Changing an antibody interface against a HicB family antitoxin

We start with an antibody Fv that lies along a helix of its target, a type II toxin-antitoxin system HicB family antitoxin from the Terrabacteria group, and reaches over to the neighbouring loop and strands.

The target: MRRSVNVRLVPEEDGRWMAEVPALPGCVTWGNTKEQAIERIREAIELYLEVLTEEGKPIPEDYSLC

The starting design: VH: QVQLQESGPGLVKPSETLSLTCTVSGGSVIERGYLWGWIRQPPGKGLEWIGSIYRSGSTEYNPSLKSRVTISVDTSKNQFSLKMNSMTAADTAVYYCARGRLYISEDFSFHSSLYFDYWGQGTLVTVSS VL: QSALTQPPSVSGAPGQRVAISCTGSSANIGGGLAVHWYQQLPRTAPKLLIYGNSNRASGVPDRFSGSQSGTSASLVITGLQPEDEADYFCQSWDLSLDAAVFGTGTKVTVL

Predicted starting complex, target first:
């Protein structure tokens, strides 16, 4: 299954970057650079969605349409 | 049930490279929903995360060790491996491989974070001349 | 200095309650990074006990419980049994160190 989601990137006051996925509550990671945060959130999304699938929980509609 | 087993030399000379392999059985290194990690424990001390590898081949390393660590996966043998360069006496430890999983908070109070649900038995690596 | 600090040891008689603290900071537990707990029986590998602050791993008895408040977490063992004699480690993610971090470890002794 190919996935496409909106990722929100927020610079933190300590110079780090937070990446979060509004369609996937609690799917958040950080990086020392914007690029690292993007790479990390891509991996986190894949893990998050598989855990939902294993637990029989619905995949958010926003993610599925993308 | 998934099982992990470390293999490799128990003795490494100073400045040499450590090479360890973790063999996965009862599961697959490319199974969705998991990642694969290396953790070490110096004798009588606590645990230190070395790094992890995702099914995609992407890696994450402890910044304190990143310059001398490489983690890789061999899907044909259902294994993942650790190489650590420039070993010193301070690197003497029991080395564990482990399967990682993502925690998801149901009430949004906590961010997603990784934990390790299955561990190998560990292998002692001694760095001595 | 460790990112997650635990008492070196705690002890109790069979049937008693013991509590193990895990003291962190705003860079880890206090920053919304959940705490996981591992049991390490003598001469064995760590085993997942609690994940996500309070969720028991499969097969873990109800007498083990975890909680989190502020920058700290606690593992409580009620009805202490001889087989609970082990080392216990908390684990979180530390935003400052950019790494998974484990606590200093606590040896539980059953008297």

Numbering runs sequentially along each chain. Heavy CDR-H2 meets the target helix around E43 and E46, while CDR-H3 covers its hydrophobic L47, Y48 and V51 and extends to the target loop at P25 and G26. Light CDR-L3 touches target R16 and W30.

Structures and outcomes here are computed rather than measured, with each change judged by how a model rates the predicted interface. Every round is compared with the parent, the best design so far.

Round 1. We begin with heavy G33→H and S112→T. The glycine, in CDR-H1, grazes target L47 and E50; the serine, in CDR-H3, hydrogen-bonds to the backbone of target G26. Predicted binding is reduced, and we keep the parent. The variant has no reliable placement. Either larger side chain might crowd a close approach, but we cannot say which.

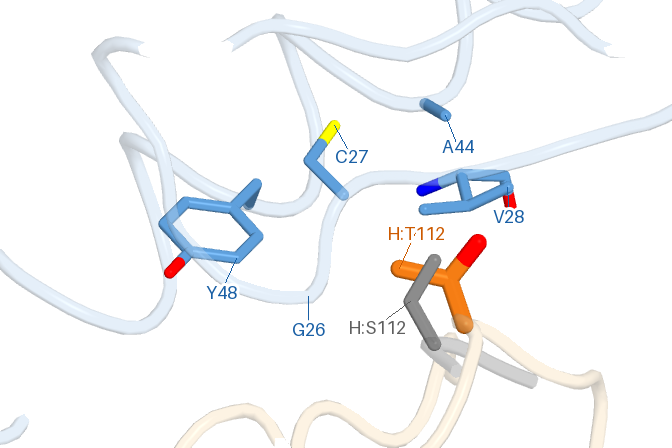
Heavy S112→T near target G26 and Y48, with the variant laid onto the parent's pose; the old side chain is gray, the new one orange and target residues blue. These views use one predicted model apiece and draw its polar contacts as dashes; some don't hold up in repeat predictions, and the text doesn't count them.

Round 2. Next is heavy Y34→W, at a CDR-H1 position that only brushes target L47 and E54. Predicted binding is unchanged, so tyrosine stays. Tryptophan makes the same faint contacts, suggesting that a larger ring finds nothing more to hold.

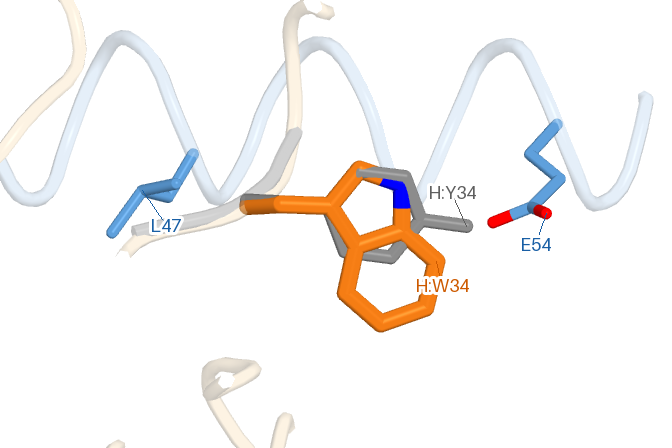
Heavy Y34→W beside target L47 and E54.

Round 3. In CDR-L3 we try light L95→V. The leucine rests against target W30, and its backbone hydrogen-bonds to target R16. The change is predicted to be advantageous, and this becomes the parent. Valine keeps both interactions, so the contacts do not explain the gain. Perhaps branching close to the backbone steadies the loop.

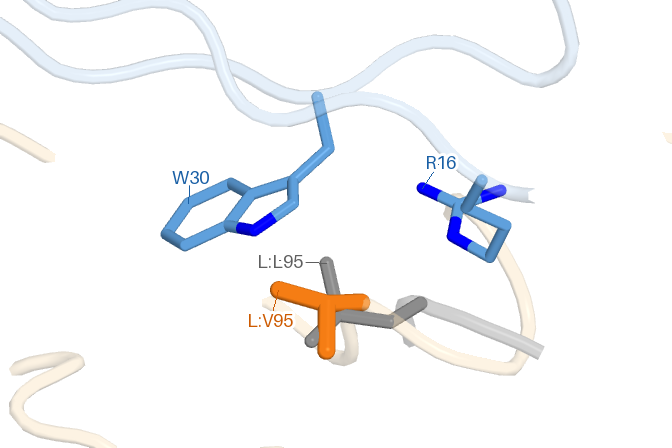
Light L95→V with target R16 and W30.

Round 4. Heavy Y54→K replaces a CDR-H2 ring that lies against target E43. The variant is predicted to bind much more weakly and is set aside. The model cannot place it with confidence. Lysine might seem a natural partner for glutamate, but this spot probably needs the ring's broad, rigid surface more than a charge.

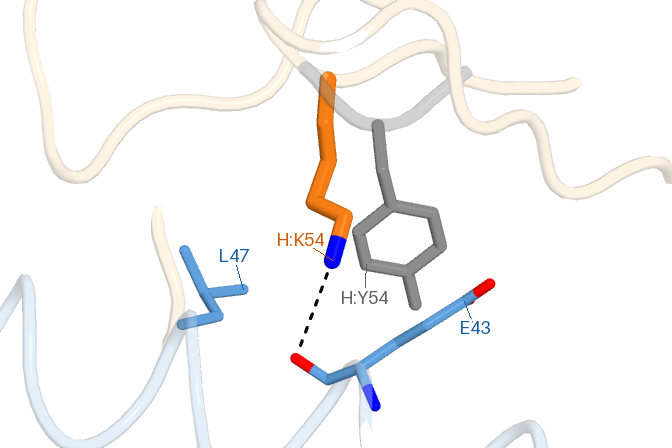
Heavy Y54→K with target E43 and L47.

Round 5. Now we combine heavy L35→G, F108→Y and S112→T. The leucine skims target L47, the phenylalanine covers target P25, and the serine bonds to target G26 while touching Y48. The combination is far inferior by the score and is dropped. No dependable pose emerges. Threonine 112 recurs from round 1, which is suggestive, although glycine could also loosen CDR-H1.

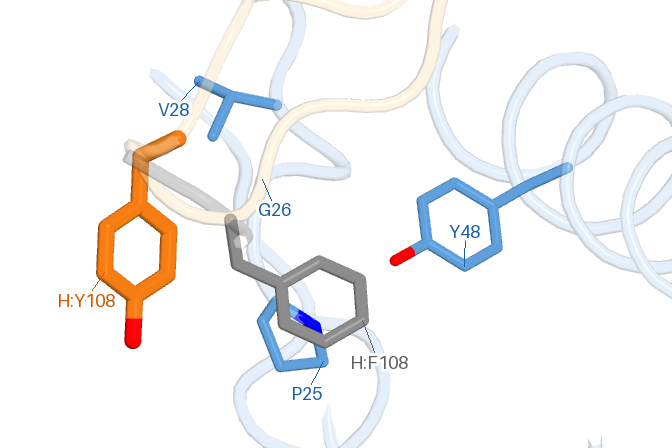
Heavy F108→Y near target P25 and G26, with the variant laid onto the parent's pose.

Round 6. Heavy L35→K and S112→Y revisit the light contact with target L47 and the bonds to target G26. Together they are expected to hurt, and the parent stands. Lysine gains a salt bridge to target E43, but tyrosine loses the G26 bonds and only grazes target T29 and E43. Heavy Y54 picks up target E46, while heavy R55 loses its bridge to E50, heavy S56 loses its bond to E43, and heavy E60 nears that like-charged glutamate. The interface appears to shift, costing more than it gains.

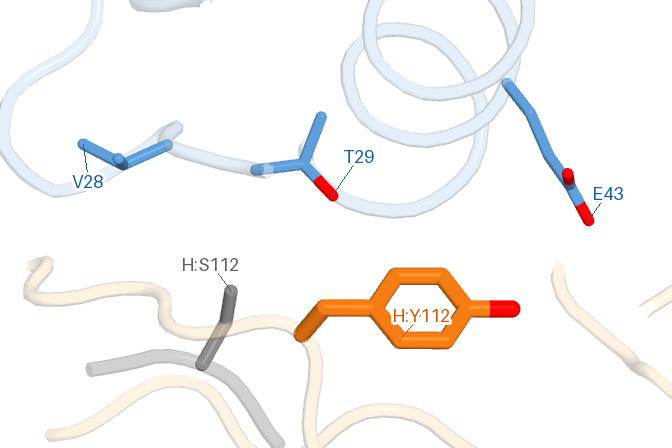
Heavy S112→Y near target V28, T29 and E43, with the parent laid onto the new pose.

Round 7. We pair heavy W36→R with H111→Y. The tryptophan has no consistent contact with the target; the histidine, in CDR-H3, sits against target V28 and W30. Predicted binding is greatly improved, and both changes go forward. Tyrosine keeps those strand contacts and adds target G26, while arginine makes no lasting contact. Better coverage may contribute, but so may an indirect effect of arginine on the loops.

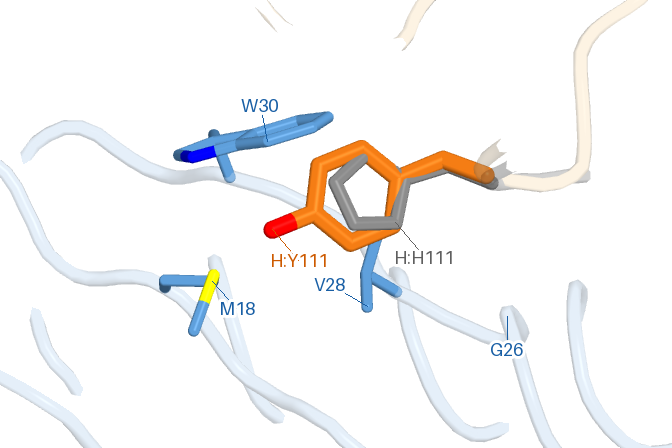
Heavy H111→Y with target G26, V28 and W30.

Round 8. Back in CDR-H1, we try heavy G33→Y and L35→Q. The glycine backbone now hydrogen-bonds to target E50, and the leucine just reaches target L47. The pair is predicted to be highly damaging and is not kept. Tyrosine retains the bond and leans on target E50 and E54, and glutamine presses on L47, but heavy R101 loses target V51. Bulk at 33, or a polar group against leucine, may outweigh the added contact.

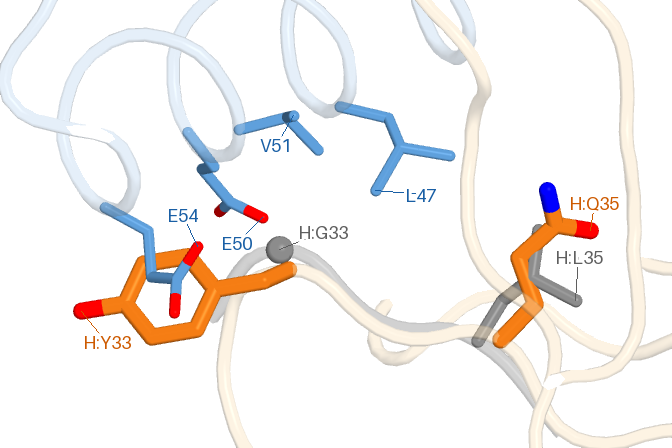
Heavy G33→Y and L35→Q with target L47, E50, V51 and E54.

Round 9. Heavy Y111→W enlarges the ring over target G26, V28 and W30. The change is predicted to be tolerated, without benefit, so we retain tyrosine. Tryptophan also reaches target M18 and E20, while heavy S112 loses target Y48. There seems to be room here, though filling it brings no net gain.

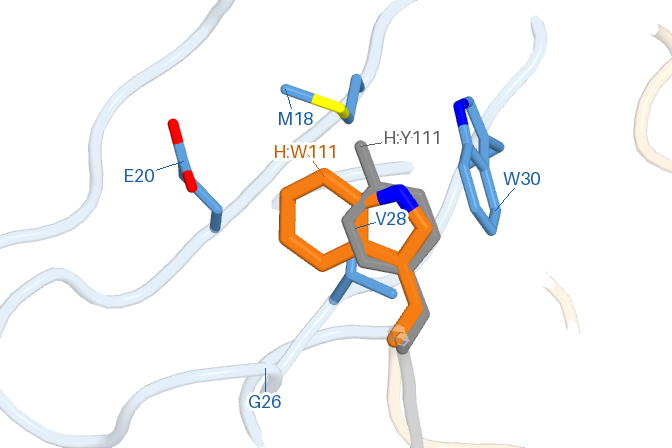
Heavy Y111→W with target M18, E20, G26, V28 and W30.

Round 10. Consider heavy R32→M, G33→Q and Y34→L. The arginine forms a salt bridge with target E50, the glycine backbone bonds to the same residue, and the tyrosine brushes target L47. Predicted binding is sharply reduced, leaving the parent in place. The variant's position is uncertain. Methionine cannot supply the charge pair, and glutamine may be too long for 33, but their effects are not separable.

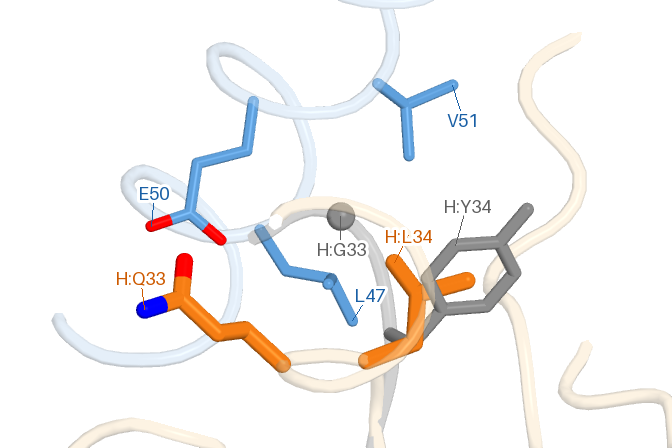
Heavy G33→Q and Y34→L near target L47, E50 and V51, with the variant laid onto the parent's pose.

Round 11. Here we make heavy R55→W, Y111→F and S112→I. The arginine bridges target E46 and E50, the tyrosine covers target G26, V28 and W30, and the serine holds G26 and touches Y48. This variant is expected to bind far more weakly, and we discard it. It finds no convincing pose. Removing the positive charge and crowding position 112 are both plausible causes.

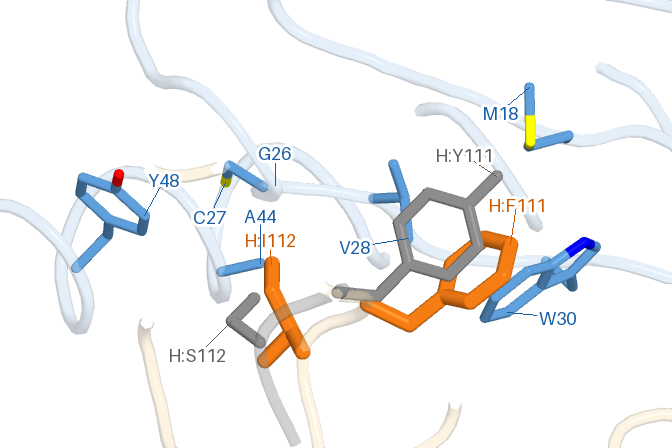
Heavy S112→I and Y111→F near target G26, V28, W30 and Y48, with the variant laid onto the parent's pose.

Round 12. Within CDR-H3 come heavy F108→I and F110→R. The first ring lies on target P25; the second hardly reaches target G26. The result is inferior by the score, so both rings stay. The replacements keep similar contacts, but heavy Y111 loses target G26 and heavy S112 loses target Y48. The rings may help shape the loop for their neighbours.

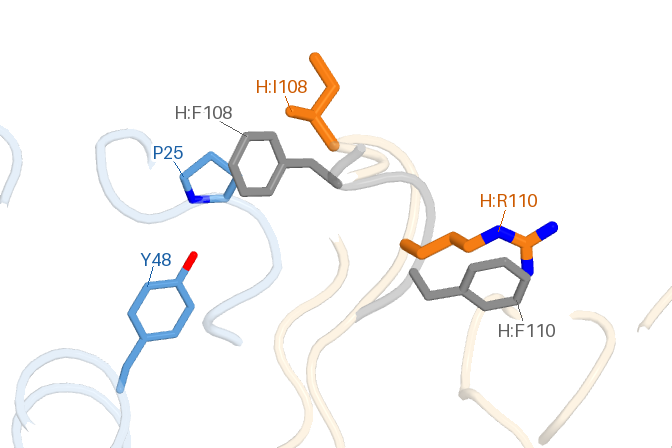
Heavy F108→I and F110→R near target P25 and Y48.

Round 13. Light V95→I adds a carbon to the residue that touches target W30 and bonds through its backbone to R16. Predicted binding is essentially unchanged, and valine remains. Both interactions persist. Isoleucine branches near the backbone as valine does, which fits the idea that shape matters here.

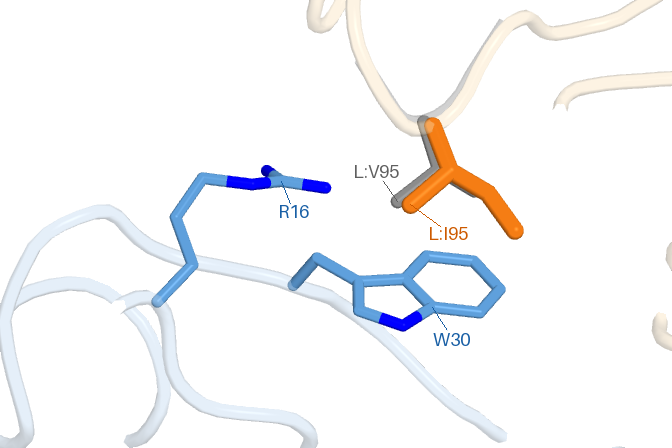
Light V95→I with target R16 and W30.

Round 14. Heavy R101→S shortens a CDR-H3 residue that lies against target V51 and forms salt bridges with E54 and E55. The change is predicted to be tolerated, though it does not displace the parent. Serine loses the bridges and only skims V51. Those charge pairs may be worth little because water competes for them.

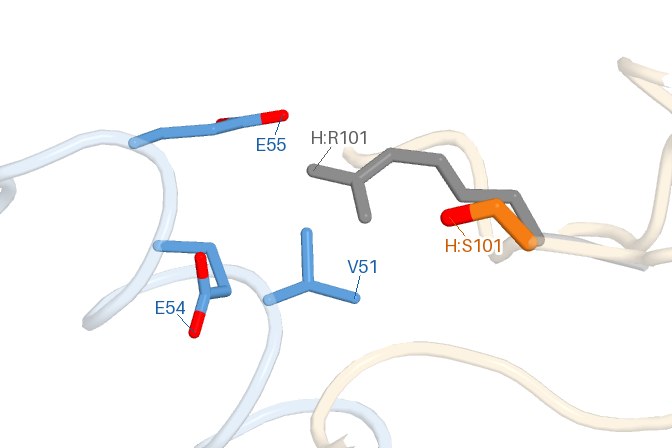
Heavy R101→S with target V51, E54 and E55.

Round 15. We take heavy S58→G with Y111→I. The serine, in CDR-H2, hydrogen-bonds to target E43, and the tyrosine covers target G26, V28 and W30. The score shows little difference, and we keep the parent. Both new residues touch their partners only faintly. Apparently neither that hydrogen bond nor a ring at 111 is essential, which leaves more room for heavy R36 in explaining round 7.

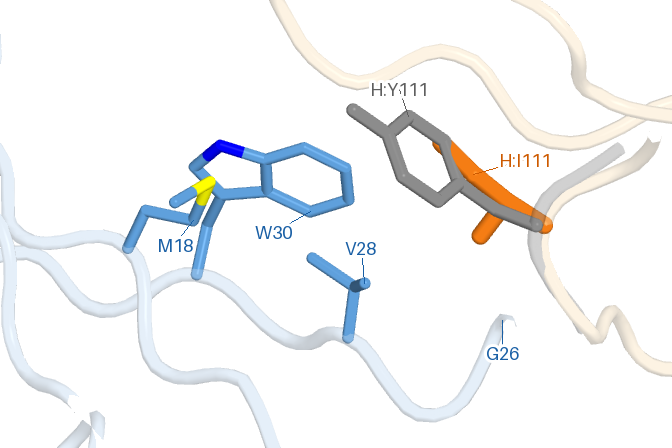
Heavy Y111→I with target G26, V28 and W30.

Round 16. Heavy R101→W joins light L33→V and V95→W. The arginine contacts target V51, E54 and E55; both light residues touch target W30, and the valine backbone bonds to R16. The set is expected to hurt badly and is left behind. No trustworthy pose is found. Since serine is tolerated at heavy 101, lost charge alone is an unlikely cause; either tryptophan may be too bulky.

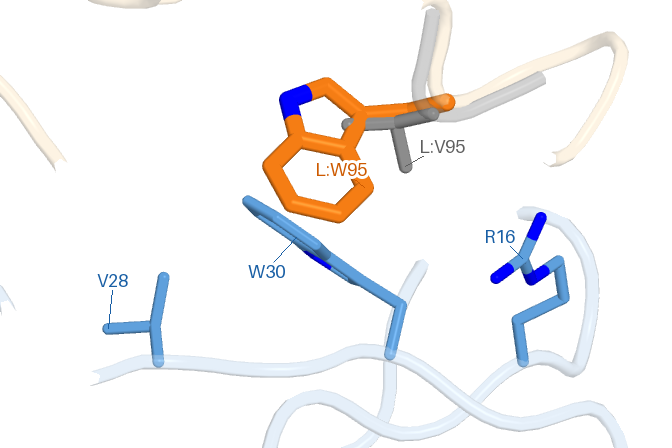
Light V95→W near target R16, V28 and W30, with the variant laid onto the parent's pose.

Round 17. We try heavy G33→A with light L33→F and W93→F. The glycine backbone bonds to target E50, the CDR-L1 leucine rests on target W30, and the CDR-L3 tryptophan grazes it. The variant is predicted to bind more tightly and becomes the parent. Alanine keeps the bond and nestles against target E50, V51 and E54, while both phenylalanines keep their predecessors' contacts. Heavy Y54 gains target L47 and heavy E60 settles against R40, though heavy Y111 loses W30. A methyl may fit where larger groups do not, but the three changes share the credit.

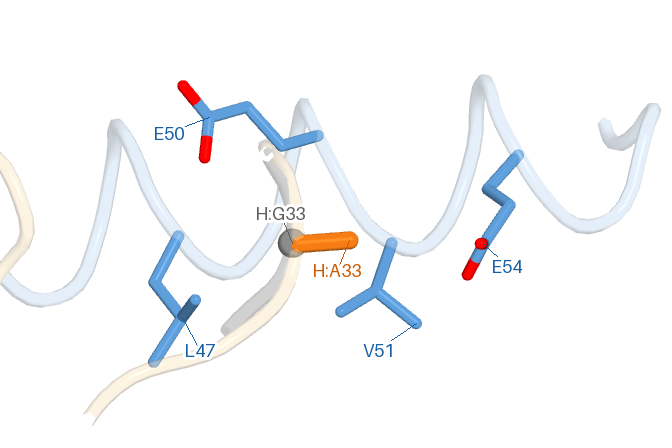
Heavy G33→A with target L47, E50, V51 and E54.

That is our best design, carrying heavy G33→A, W36→R and H111→Y, and light L33→F, W93→F and L95→V. Its modelled interface is confident, and its predicted binding is greatly improved over the start.

The final design: VH: QVQLQESGPGLVKPSETLSLTCTVSGGSVIERAYLRGWIRQPPGKGLEWIGSIYRSGSTEYNPSLKSRVTISVDTSKNQFSLKMNSMTAADTAVYYCARGRLYISEDFSFYSSLYFDYWGQGTLVTVSS VL: QSALTQPPSVSGAPGQRVAISCTGSSANIGGGFAVHWYQQLPRTAPKLLIYGNSNRASGVPDRFSGSQSGTSASLVITGLQPEDEADYFCQSFDVSLDAAVFGTGTKVTVL

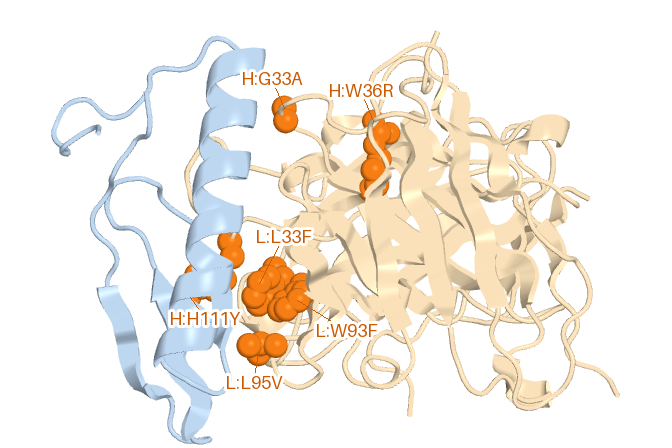
The final complex, with the target pale blue, the binder pale orange and side chains that differ from the start as orange spheres.

So what does this target want? Along its helix, the predictions favor tyrosine at heavy 54 over target E43 and L47, with hydrophobic heavy L35, L102 and I104 covering the patch of L47, Y48 and V51. They favor designs that keep heavy R32 and R55 facing target E50 and E46, although neither is tested alone. The salt bridges from heavy 101 appear dispensable.

Toward the target's loop and strands, the favored designs keep serine at heavy 112 against G26 and phenylalanine at heavy 108 on P25. Target W30 is met by phenylalanine at light 33 and valine or isoleucine at light 95. Heavy 111 accepts several hydrophobic shapes, with tyrosine arriving alongside heavy R36 in the largest predicted gain.

The predictions argue against lysine at heavy 54 and, on evidence from combined changes only, against replacing heavy L35 or going beyond alanine at heavy 33 or serine at heavy 112. They favor a close fit at those small positions over extra bulk.